Q: What chemical problem does this site on the Actinomycetes ester cyclase pose?

A: A binder must cover the face of a sheet where greasy side chains lie among acids and arginines, shielding the former without stranding the charges. The structures and binding effects discussed here, however plausible, are computed rather than measured.

Q: The target's sequence is: MWDRINAEGRPAMLELFAPGYRRHSGGATMSLEEFAEEVEERRRAFPDLATTVQDVIAEGERVVYRWETTGTQLHPYLGVPPTGRLVVARGITISRLQDGRIAEDWASWDKASVLHALGVIPLL

The starting design, an 88-residue minibinder, is: SLEEAYRELEVAMEALYELLETWSAENRVRAIRIWKGYADEVYPMVLAALRANPNDPVLLEQRENIETWGPDLDRRYEMALAEIAAAQ

Folding the sequences together gives this model.
């Protein structure tokens, strides 16, 4: 799944996600269109973006998985000039499936580590 | 923001606890193991951030949440293992 999304972007997402998709992360809920735009921004900023699914379990129409995404910031991202730094993001996602597509996600990831790697916040 | 990071952790935990109410004992064990894998990677980062920002209320709450959820999930893990053993 993520190999295709990172390589192909929006076309892969339209195939893998339900049209009514919702993504819950932080205090926000995103549509498929909003999430696809976020993915495209990341693909532009991190051309070597790669995601590894480290653990996964499914029962019924629900999936829990742990992931790690890596990328080198070679272009501007979130108003930050290119740093050339390797950024590692780790997270956990719970997906609800419907008709073989992802209909809903609840995701948590270590935003502090990413912002620190980009130099936006000090973590010392 | 730090408030957003706090809410993000709660959202994933709420979804996880909902699954734990309905999933088989074997899959509850596996789901808890997945969360602990994530927590094991994140917890040291929260502790490191607190060394630099020791009074940050969001970081203090993140640490407390992981420390609270961990033991509760350990208890649920053991309960699910007992259910598996009783069914054999």
């Amino acid at each position: 799944m993520w190999d295709r999304i990172n390589a192909e972007g929006r076309p892969a997402m339209l195939e893998l996600f339900a049209p009514g998709y919702r993504r819950h992360s932080g205090g926000a809920t995103m549509s498929l269109e909003e999430f696809a735009e976020e993915v495209e921004e990341r693909r532009r900023a991190f051309p070597d973006l790669a995601t590894t699914v480290q653990d996964v379990i499914a029962e019924g129409e629900r999936v829990v998985y742990r992931w790690e995404t890596t990328g080198t910031q070679l272009h501007p991202y979130l108003g930050v000039p290119p740093t050339g730094r390797l950024v590692v993001a780790r997270g956990i996602t719970i997906s609800r499936l419907q008709d073989g597509r992802i209909a809903e996600d609840w995701a948590s990831w270590d935003k502090a580590s990413v912002l620190h790697a980009l130099g936006v916040i000090p973590l010392l | 923001s730090l408030e957003e990071a706090y809410r993000e952790l709660e959202v994933a935990m709420e979804a996880l606890y909902e699954l734990l109410e309905t999933w088989s004992a074997e899959n509850r064990v596996r789901a808890i193991r997945i969360w602990k894998g994530y927590a094991d990677e994140v917890y040291p980062m929260v502790l490191a951030a607190l060394r630099a920002n020791p009074n940050d209320p969001v970081l203090l709450e993140q640490r407390e949440n992981i420390e609270t959820w961990g033991p509760d999930l350990d208890r649920r893990y053991e309960m699910a293992l007992a259910e598996i053993a009783a069914a054999q």

How do they meet?

A: The binder's second helix lies over the target's Ile94 and Trp106, its third crosses the target's Val64, Arg66 and Ile92, and the loop between them meets the target's Glu59. Each candidate changes binder residues and is compared with the incumbent, the best design so far.

Q: What does Tyr38→Arg do?

A: Predicted affinity decreases. The tyrosine, in the third helix, rests against the target's Arg66, Arg90, Gly91, Ile92 and Trp109 and hydrogen-bonds to its Ser108. With arginine the binder has no reliable placement, perhaps because a positive charge replaces a ring between two target arginines.

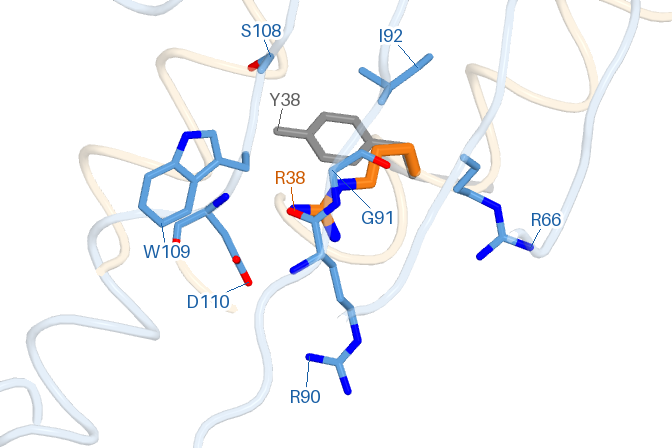
Tyr38→Arg near the target's Arg66, Arg90 and Ile92, with the old side chain gray, the new one orange and target residues blue. Dashes in these pictures mark polar contacts in a single prediction; the text goes by what most predictions agree on, which may be fewer bonds.

Q: And Leu19→Phe with Trp23→His?

A: There is a large decrease in predicted affinity. Leu19, in the second helix, touches the target's Arg62 and Ile94, while Trp23 in the loop covers the target's Ile57, Ala58, Glu59, Arg62 and Val64. No convincing complex emerges, and the pair does not separate the effects of added bulk and a more polar ring.

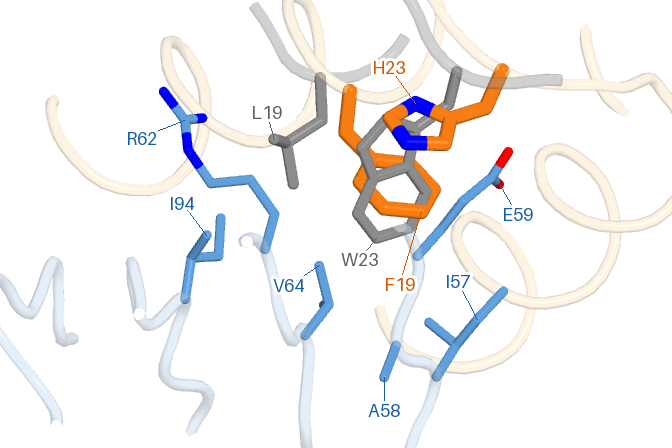
Leu19→Phe and Trp23→His beside the target's Ile57, Arg62, Val64 and Ile94.

Q: How about Ala31→Pro, Met45→Ala and Ala49→Ser, all in the third helix?

A: Predicted affinity decreases sharply, and the binding mode becomes uncertain. In the incumbent, Met45 leans on the target's Ser113, while the alanines only graze its Ile57 and Leu123. Proline could disrupt the helix, but no change is isolated.

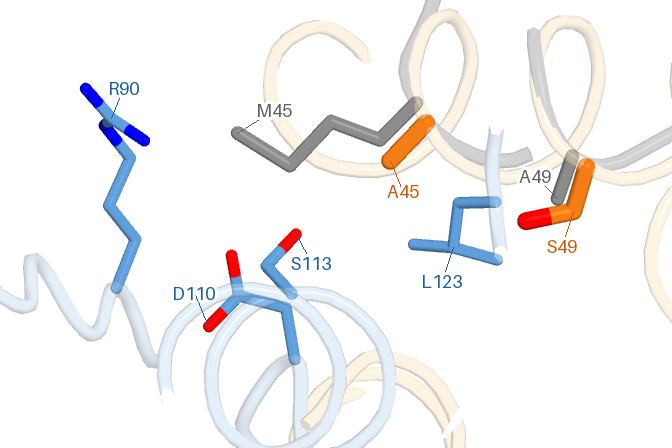
Met45→Ala and Ala49→Ser near the target's Arg90, Asp110, Ser113 and Leu123.

Q: What comes of Ala12→Val?

A: Predicted affinity increases, making this the incumbent. The alanine, in the second helix, hardly reaches the target's Ile92, Ile94 and Ser108, whereas valine settles against its Trp106, Ala107 and Ser108. The binder's Leu16 also gains the target's Ile94. Filling a greasy gap seems to outweigh losing Glu8's hydrogen bond to the target's Ser25 and Leu19's contact with its Arg62.

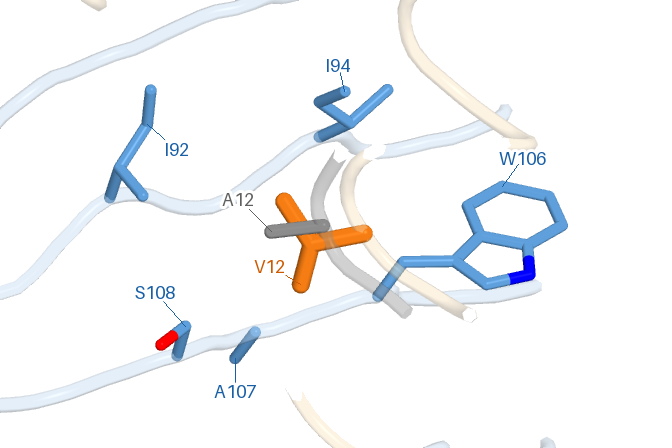
Ala12→Val among the target's Ile92, Ile94, Trp106 and Ser108.

Q: Then Gly37→His with Ala48→Ile?

A: Predicted affinity is essentially unchanged, so the incumbent stays. Both third-helix positions start with little contact. Histidine now reaches the target's Arg66 and isoleucine its Leu123, but the added contact brings no evident benefit.

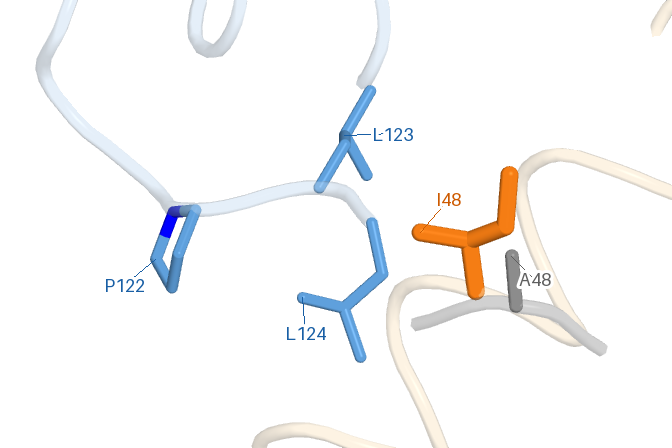
Ala48→Ile beside the target's Pro122, Leu123 and Leu124.

Q: What about Glu4→Gln, Leu16→Lys and Glu41→Ile?

A: The trio decreases predicted affinity greatly. Position 4 is marginal either way. Lys16 gives up leucine's contact with the target's Ile94, Ile41 gives up the third helix's salt bridges to the target's Arg66 and Arg90, and neither finds a lasting partner. Either mismatch, charge at a greasy spot or grease at a charged one, could be responsible.

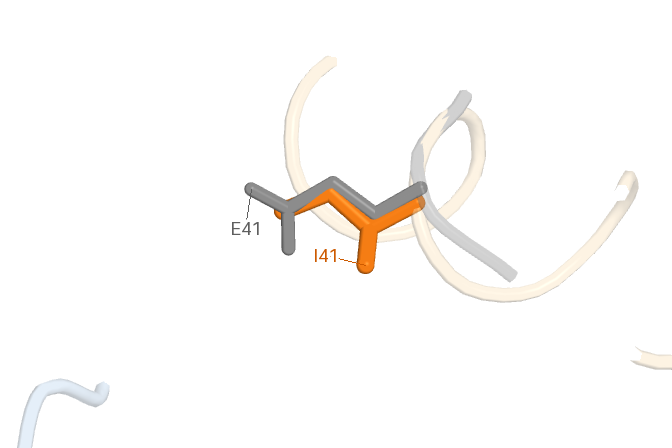
Glu41→Ile, with no target residue close enough to be drawn.

Q: And Glu8→Gln, Leu19→Phe and Met45→Lys?

A: Predicted affinity decreases steeply. Gln8 touches the target's Gly27 but loses glutamate's bonds to the target's Lys111 and Trp109 backbone. Phe19 trades the target's Val64 for its Arg62, Arg96 and Trp106, keeping Ile94. Lys45 pairs with the target's Asp110 but approaches its positive Arg90. The binder's Tyr38 also slips off the target's Arg66, so the new contacts may come at the expense of the third helix's fit.

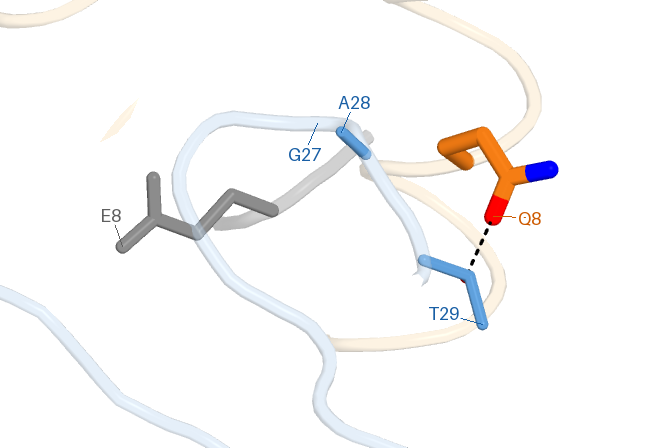
Glu8→Gln near the target's Gly27, Ala28 and Thr29.

Q: What does Asn27→Ser do alone?

A: It leaves predicted affinity about level and is not kept. Early in the third helix, serine preserves asparagine's hydrogen bond to the target's Glu59 while losing touch with its Ile57. A small hydrogen-bonding group appears sufficient.

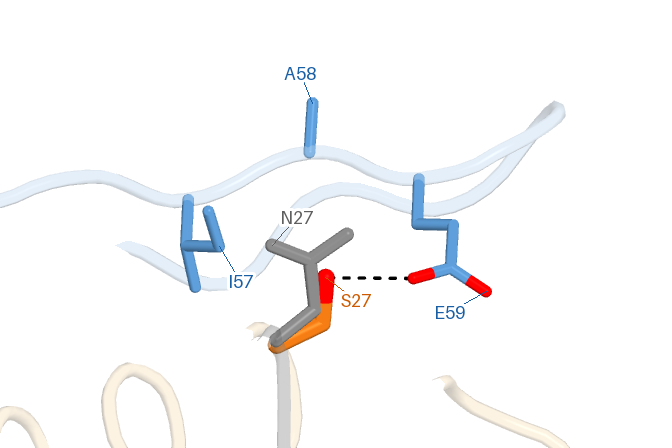
Asn27→Ser beside the target's Ile57, Ala58 and Glu59.

Q: How do Leu19→Val and Ala31→Lys fare?

A: Predicted affinity decreases heavily, with no dependable arrangement of the complex. Leu19 lies against the target's Val64 and Ile94, and Ala31 just brushes its Ile57 and Val64. Valine may fall short, or lysine may force a long, charged chain into a nonpolar space.

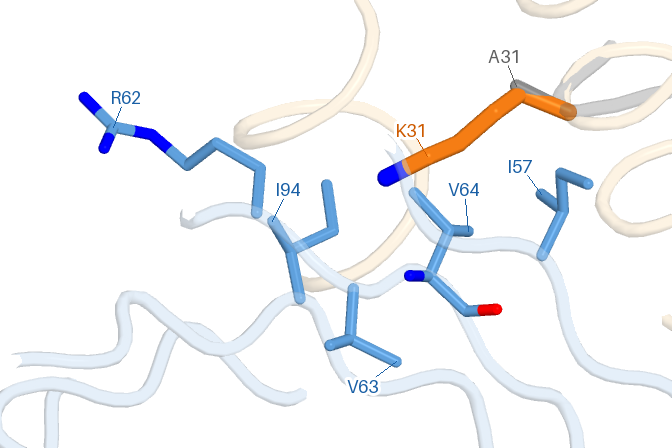
Ala31→Lys near the target's Ile57, Arg62, Val64 and Ile94.

Q: And Trp23→His by itself?

A: A large decrease in predicted affinity follows, and the binder cannot be placed with confidence. This change alone is therefore enough to do the damage. Histidine is probably too small and polar to replace tryptophan over the target's Ile57, Val64 and the carbon chains of its Glu59 and Arg62.

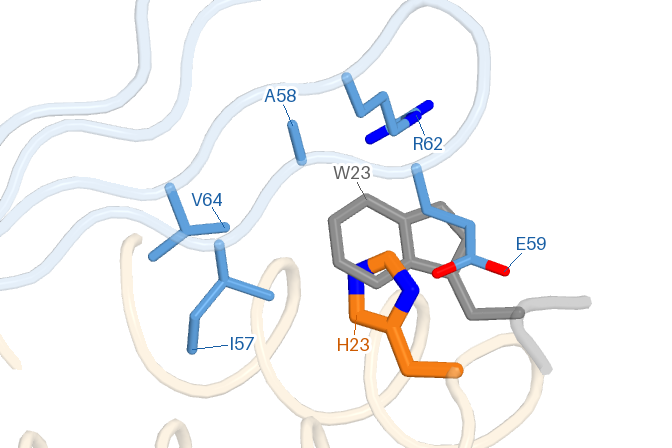
Trp23→His beside the target's Ile57, Glu59, Arg62 and Val64.

Q: What about Val12→Asp, Asn27→Tyr and Trp35→Thr?

A: Together they decrease predicted affinity severely, leaving the docking unresolved. Aspartate puts charge where valine meets the target's Trp106, tyrosine adds bulk where asparagine bonds to its Glu59, and threonine removes a ring from its Ile92. Any of these could contribute.

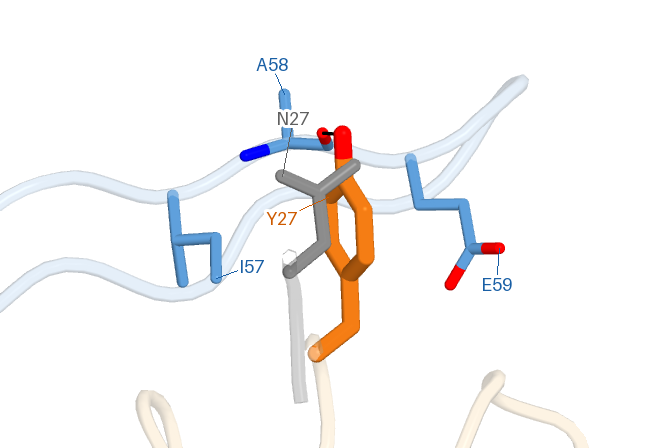
Asn27→Tyr near the target's Ile57, Ala58 and Glu59.

Q: And Leu9→Met with Gln62→Glu?

A: Predicted affinity hardly moves, and neither is retained. Position 9, in a loop, only skims the target's Ser108 before and after. In the fourth helix, Glu62 turns a faint contact into a hydrogen bond with the target's Ala112 backbone, to no apparent advantage.

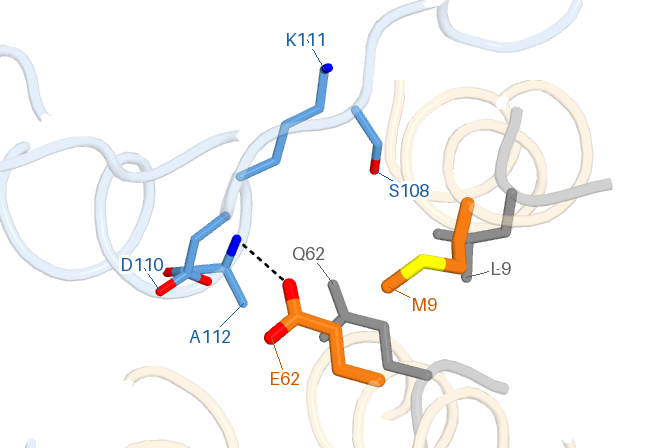
Gln62→Glu and Leu9→Met near the target's Ser108, Asp110, Lys111 and Ala112.

Q: What happens with Trp23→His, Ser24→Pro and Tyr38→Phe?

A: Predicted affinity decreases by a wide margin, and no trustworthy complex forms. Proline cannot donate serine's hydrogen bonds to the target's Glu59, and phenylalanine lacks the hydroxyl that reaches its Ser108. Since His23 is so damaging alone, this says little about either.

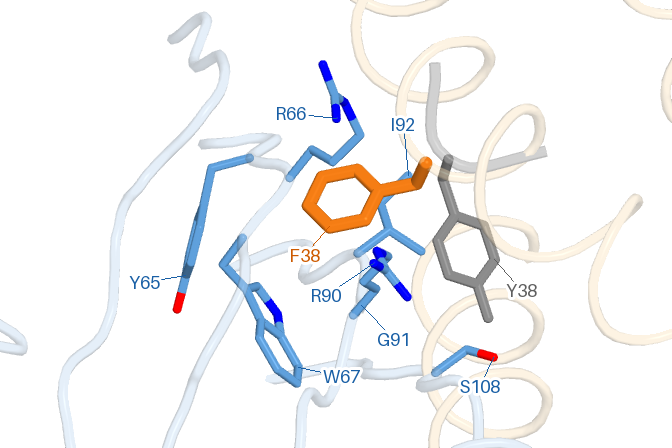
Tyr38→Phe among the target's Arg66, Arg90, Ile92 and Ser108.

Q: How about Trp23→Phe, Ser24→Lys and Gly37→Asp?

A: Predicted affinity increases, and all three pass into the new incumbent. Phe23 covers less than tryptophan but stays against the target's Glu59 and Arg62. Lys24 loses serine's side-chain hydrogen bond to that glutamate, keeps the backbone one and lies along it. Asp37 forms a salt bridge with the target's Arg66, which glycine scarcely reached, despite nearing the target's negative Asp55. Better charge matching may help, but the credit cannot be divided.

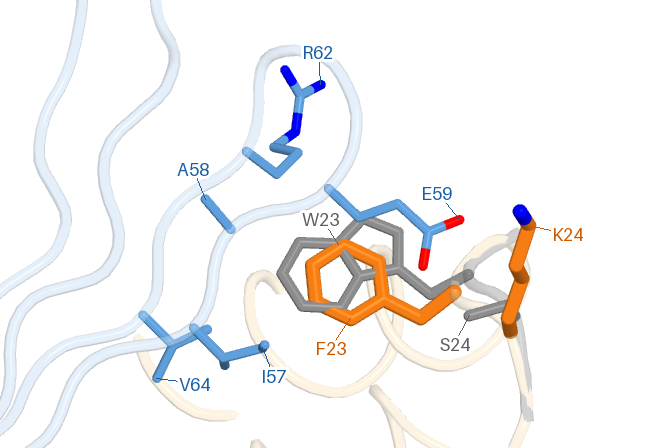
Trp23→Phe and Ser24→Lys beside the target's Ile57, Glu59 and Arg62.

Q: And Ile34→Glu, Tyr38→Phe and Asn53→Tyr?

A: This candidate decreases predicted affinity. Ile34 spans the target's Asp55, Val56, Ile57, Val64, Tyr65, Arg66 and Ile92. Glutamate surrenders most of that, pairing with Arg66 but crowding Asp55 with like charge. Phe38 loses the hydrogen bond to the target's Ser108, and position 53 remains peripheral. The lost nonpolar cover is a plausible cause, though not an isolated one.

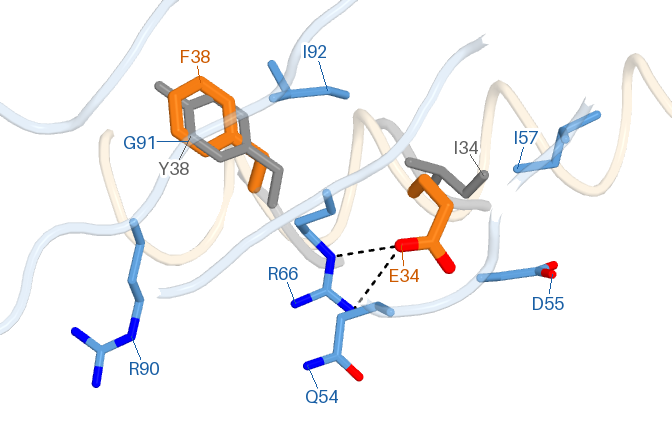
Tyr38→Phe and Ile34→Glu near the target's Asp55, Ile57, Arg66 and Ile92.

Q: What do Glu8→Lys and Asn27→Ser give?

A: They give an increase in predicted affinity and become the incumbent. Ser27 keeps the hydrogen bond to the target's Glu59. Lys8 abandons glutamate's links to the target's Ser25 and Lys111 and has no steady partner. Elsewhere, the binder's Glu10 bonds to the target's Ser108, and its Val58 and Leu59 reach the target's Lys111 and Ala112. Ser27 was neutral earlier, which hints that Lys8 allows a better seating, but the background differs and the local contacts do not explain the gain.

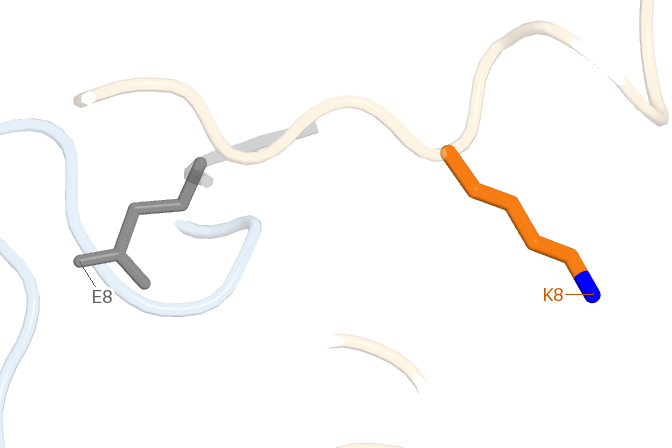
Glu8→Lys, with no target residue near enough to be shown.

Q: What about Phe23→Arg?

A: Predicted affinity decreases drastically, and the binder's position becomes uncertain. Phenylalanine rests on the target's Glu59 and Arg62. Arginine might pair with the first but would repel the second, and, as with histidine, the loss suggests a need for a largely nonpolar ring.

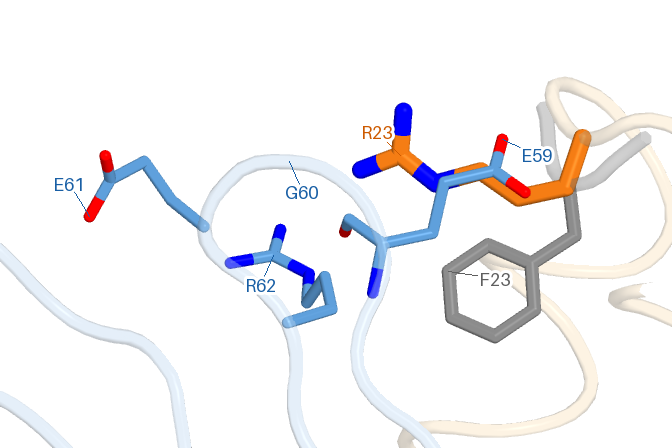
Phe23→Arg near the target's Glu59, Gly60, Glu61 and Arg62.

Q: And Leu16→Glu with Ala52→Phe?

A: The decrease in predicted affinity is large. Glu16 still touches the target's Ile94 and adds its Trp106, but brings charge to a greasy patch, and the binder's Val12 loses that isoleucine. Phe52, at the end of the third helix, keeps alanine's contact with the target's Pro122 but not its Leu124. The cost of burying charge is a likely factor, though bulk may matter too.

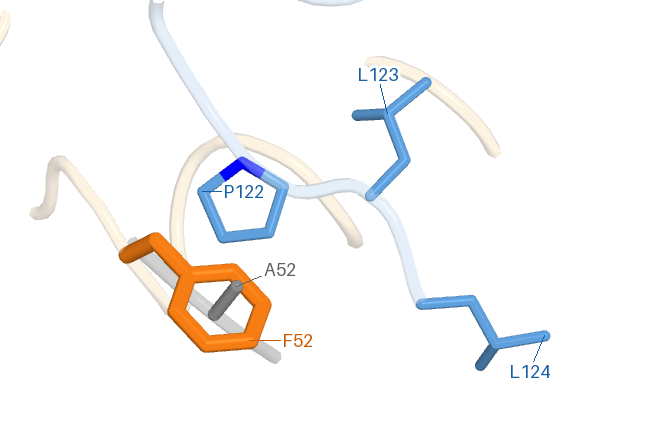
Ala52→Phe beside the target's Pro122, Leu123 and Leu124.

Q: What does Ala52→Val do?

A: Predicted affinity stays about the same, and the incumbent stands. Valine also keeps the target's Pro122 and loses its Leu124, so that lost contact alone probably does not explain the previous result.

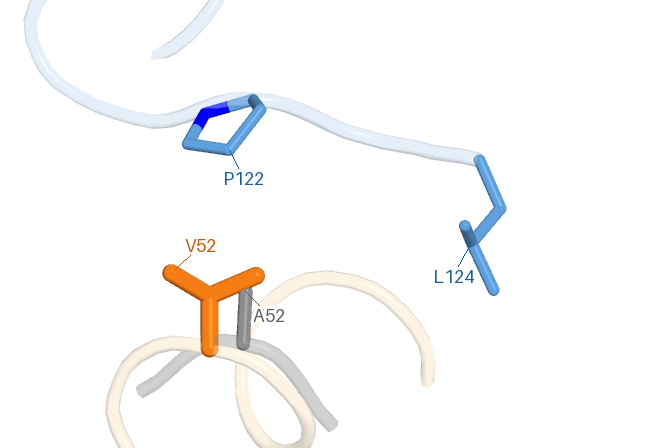
Ala52→Val near the target's Pro122 and Leu124.

Q: Which design comes out best?

A: The one carrying Glu8→Lys, Ala12→Val, Trp23→Phe, Ser24→Lys, Asn27→Ser and Gly37→Asp. Its predicted affinity is far above the starting design's, and its interface is modelled with confidence.

Its sequence is: SLEEAYRKLEVVMEALYELLETFKAESRVRAIRIWKDYADEVYPMVLAALRANPNDPVLLEQRENIETWGPDLDRRYEMALAEIAAAQ

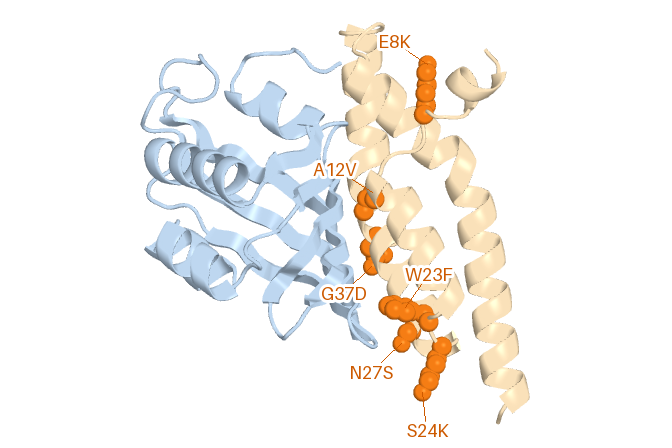
The whole final complex, with the target pale blue, the binder pale orange and side chains that differ from the start as orange spheres.

Q: So what does this target want from a binder?

A: The predictions favor a nonpolar center. Valine at binder position 12 fills the space by the target's Ile92, Ile94 and Trp106, supported by Leu16 and Leu19, while Ile34 and Trp35 cover the neighboring sheet. Position 23 suits phenylalanine or tryptophan, and position 38 a tyrosine that can both lie against the target and bond to its Ser108.

Around that center, they favor matched polar groups: the backbone at 24 and a small donor at 27 for the target's Glu59, and Glu41 for its Arg66 and Arg90. Asp37 and Lys8 belong to improved combinations, though neither is tested alone, and Asp37's salt bridge is absent from the final model.

The clearest things to avoid are histidine or arginine at 23 and arginine at 38. Charge at 12, 16, 31 or 34 and proline at 24 or 31 also look unfavorable, but only on the evidence of combined changes. Extra contacts at the rim, at 48 or 62, bring no clear predicted gain.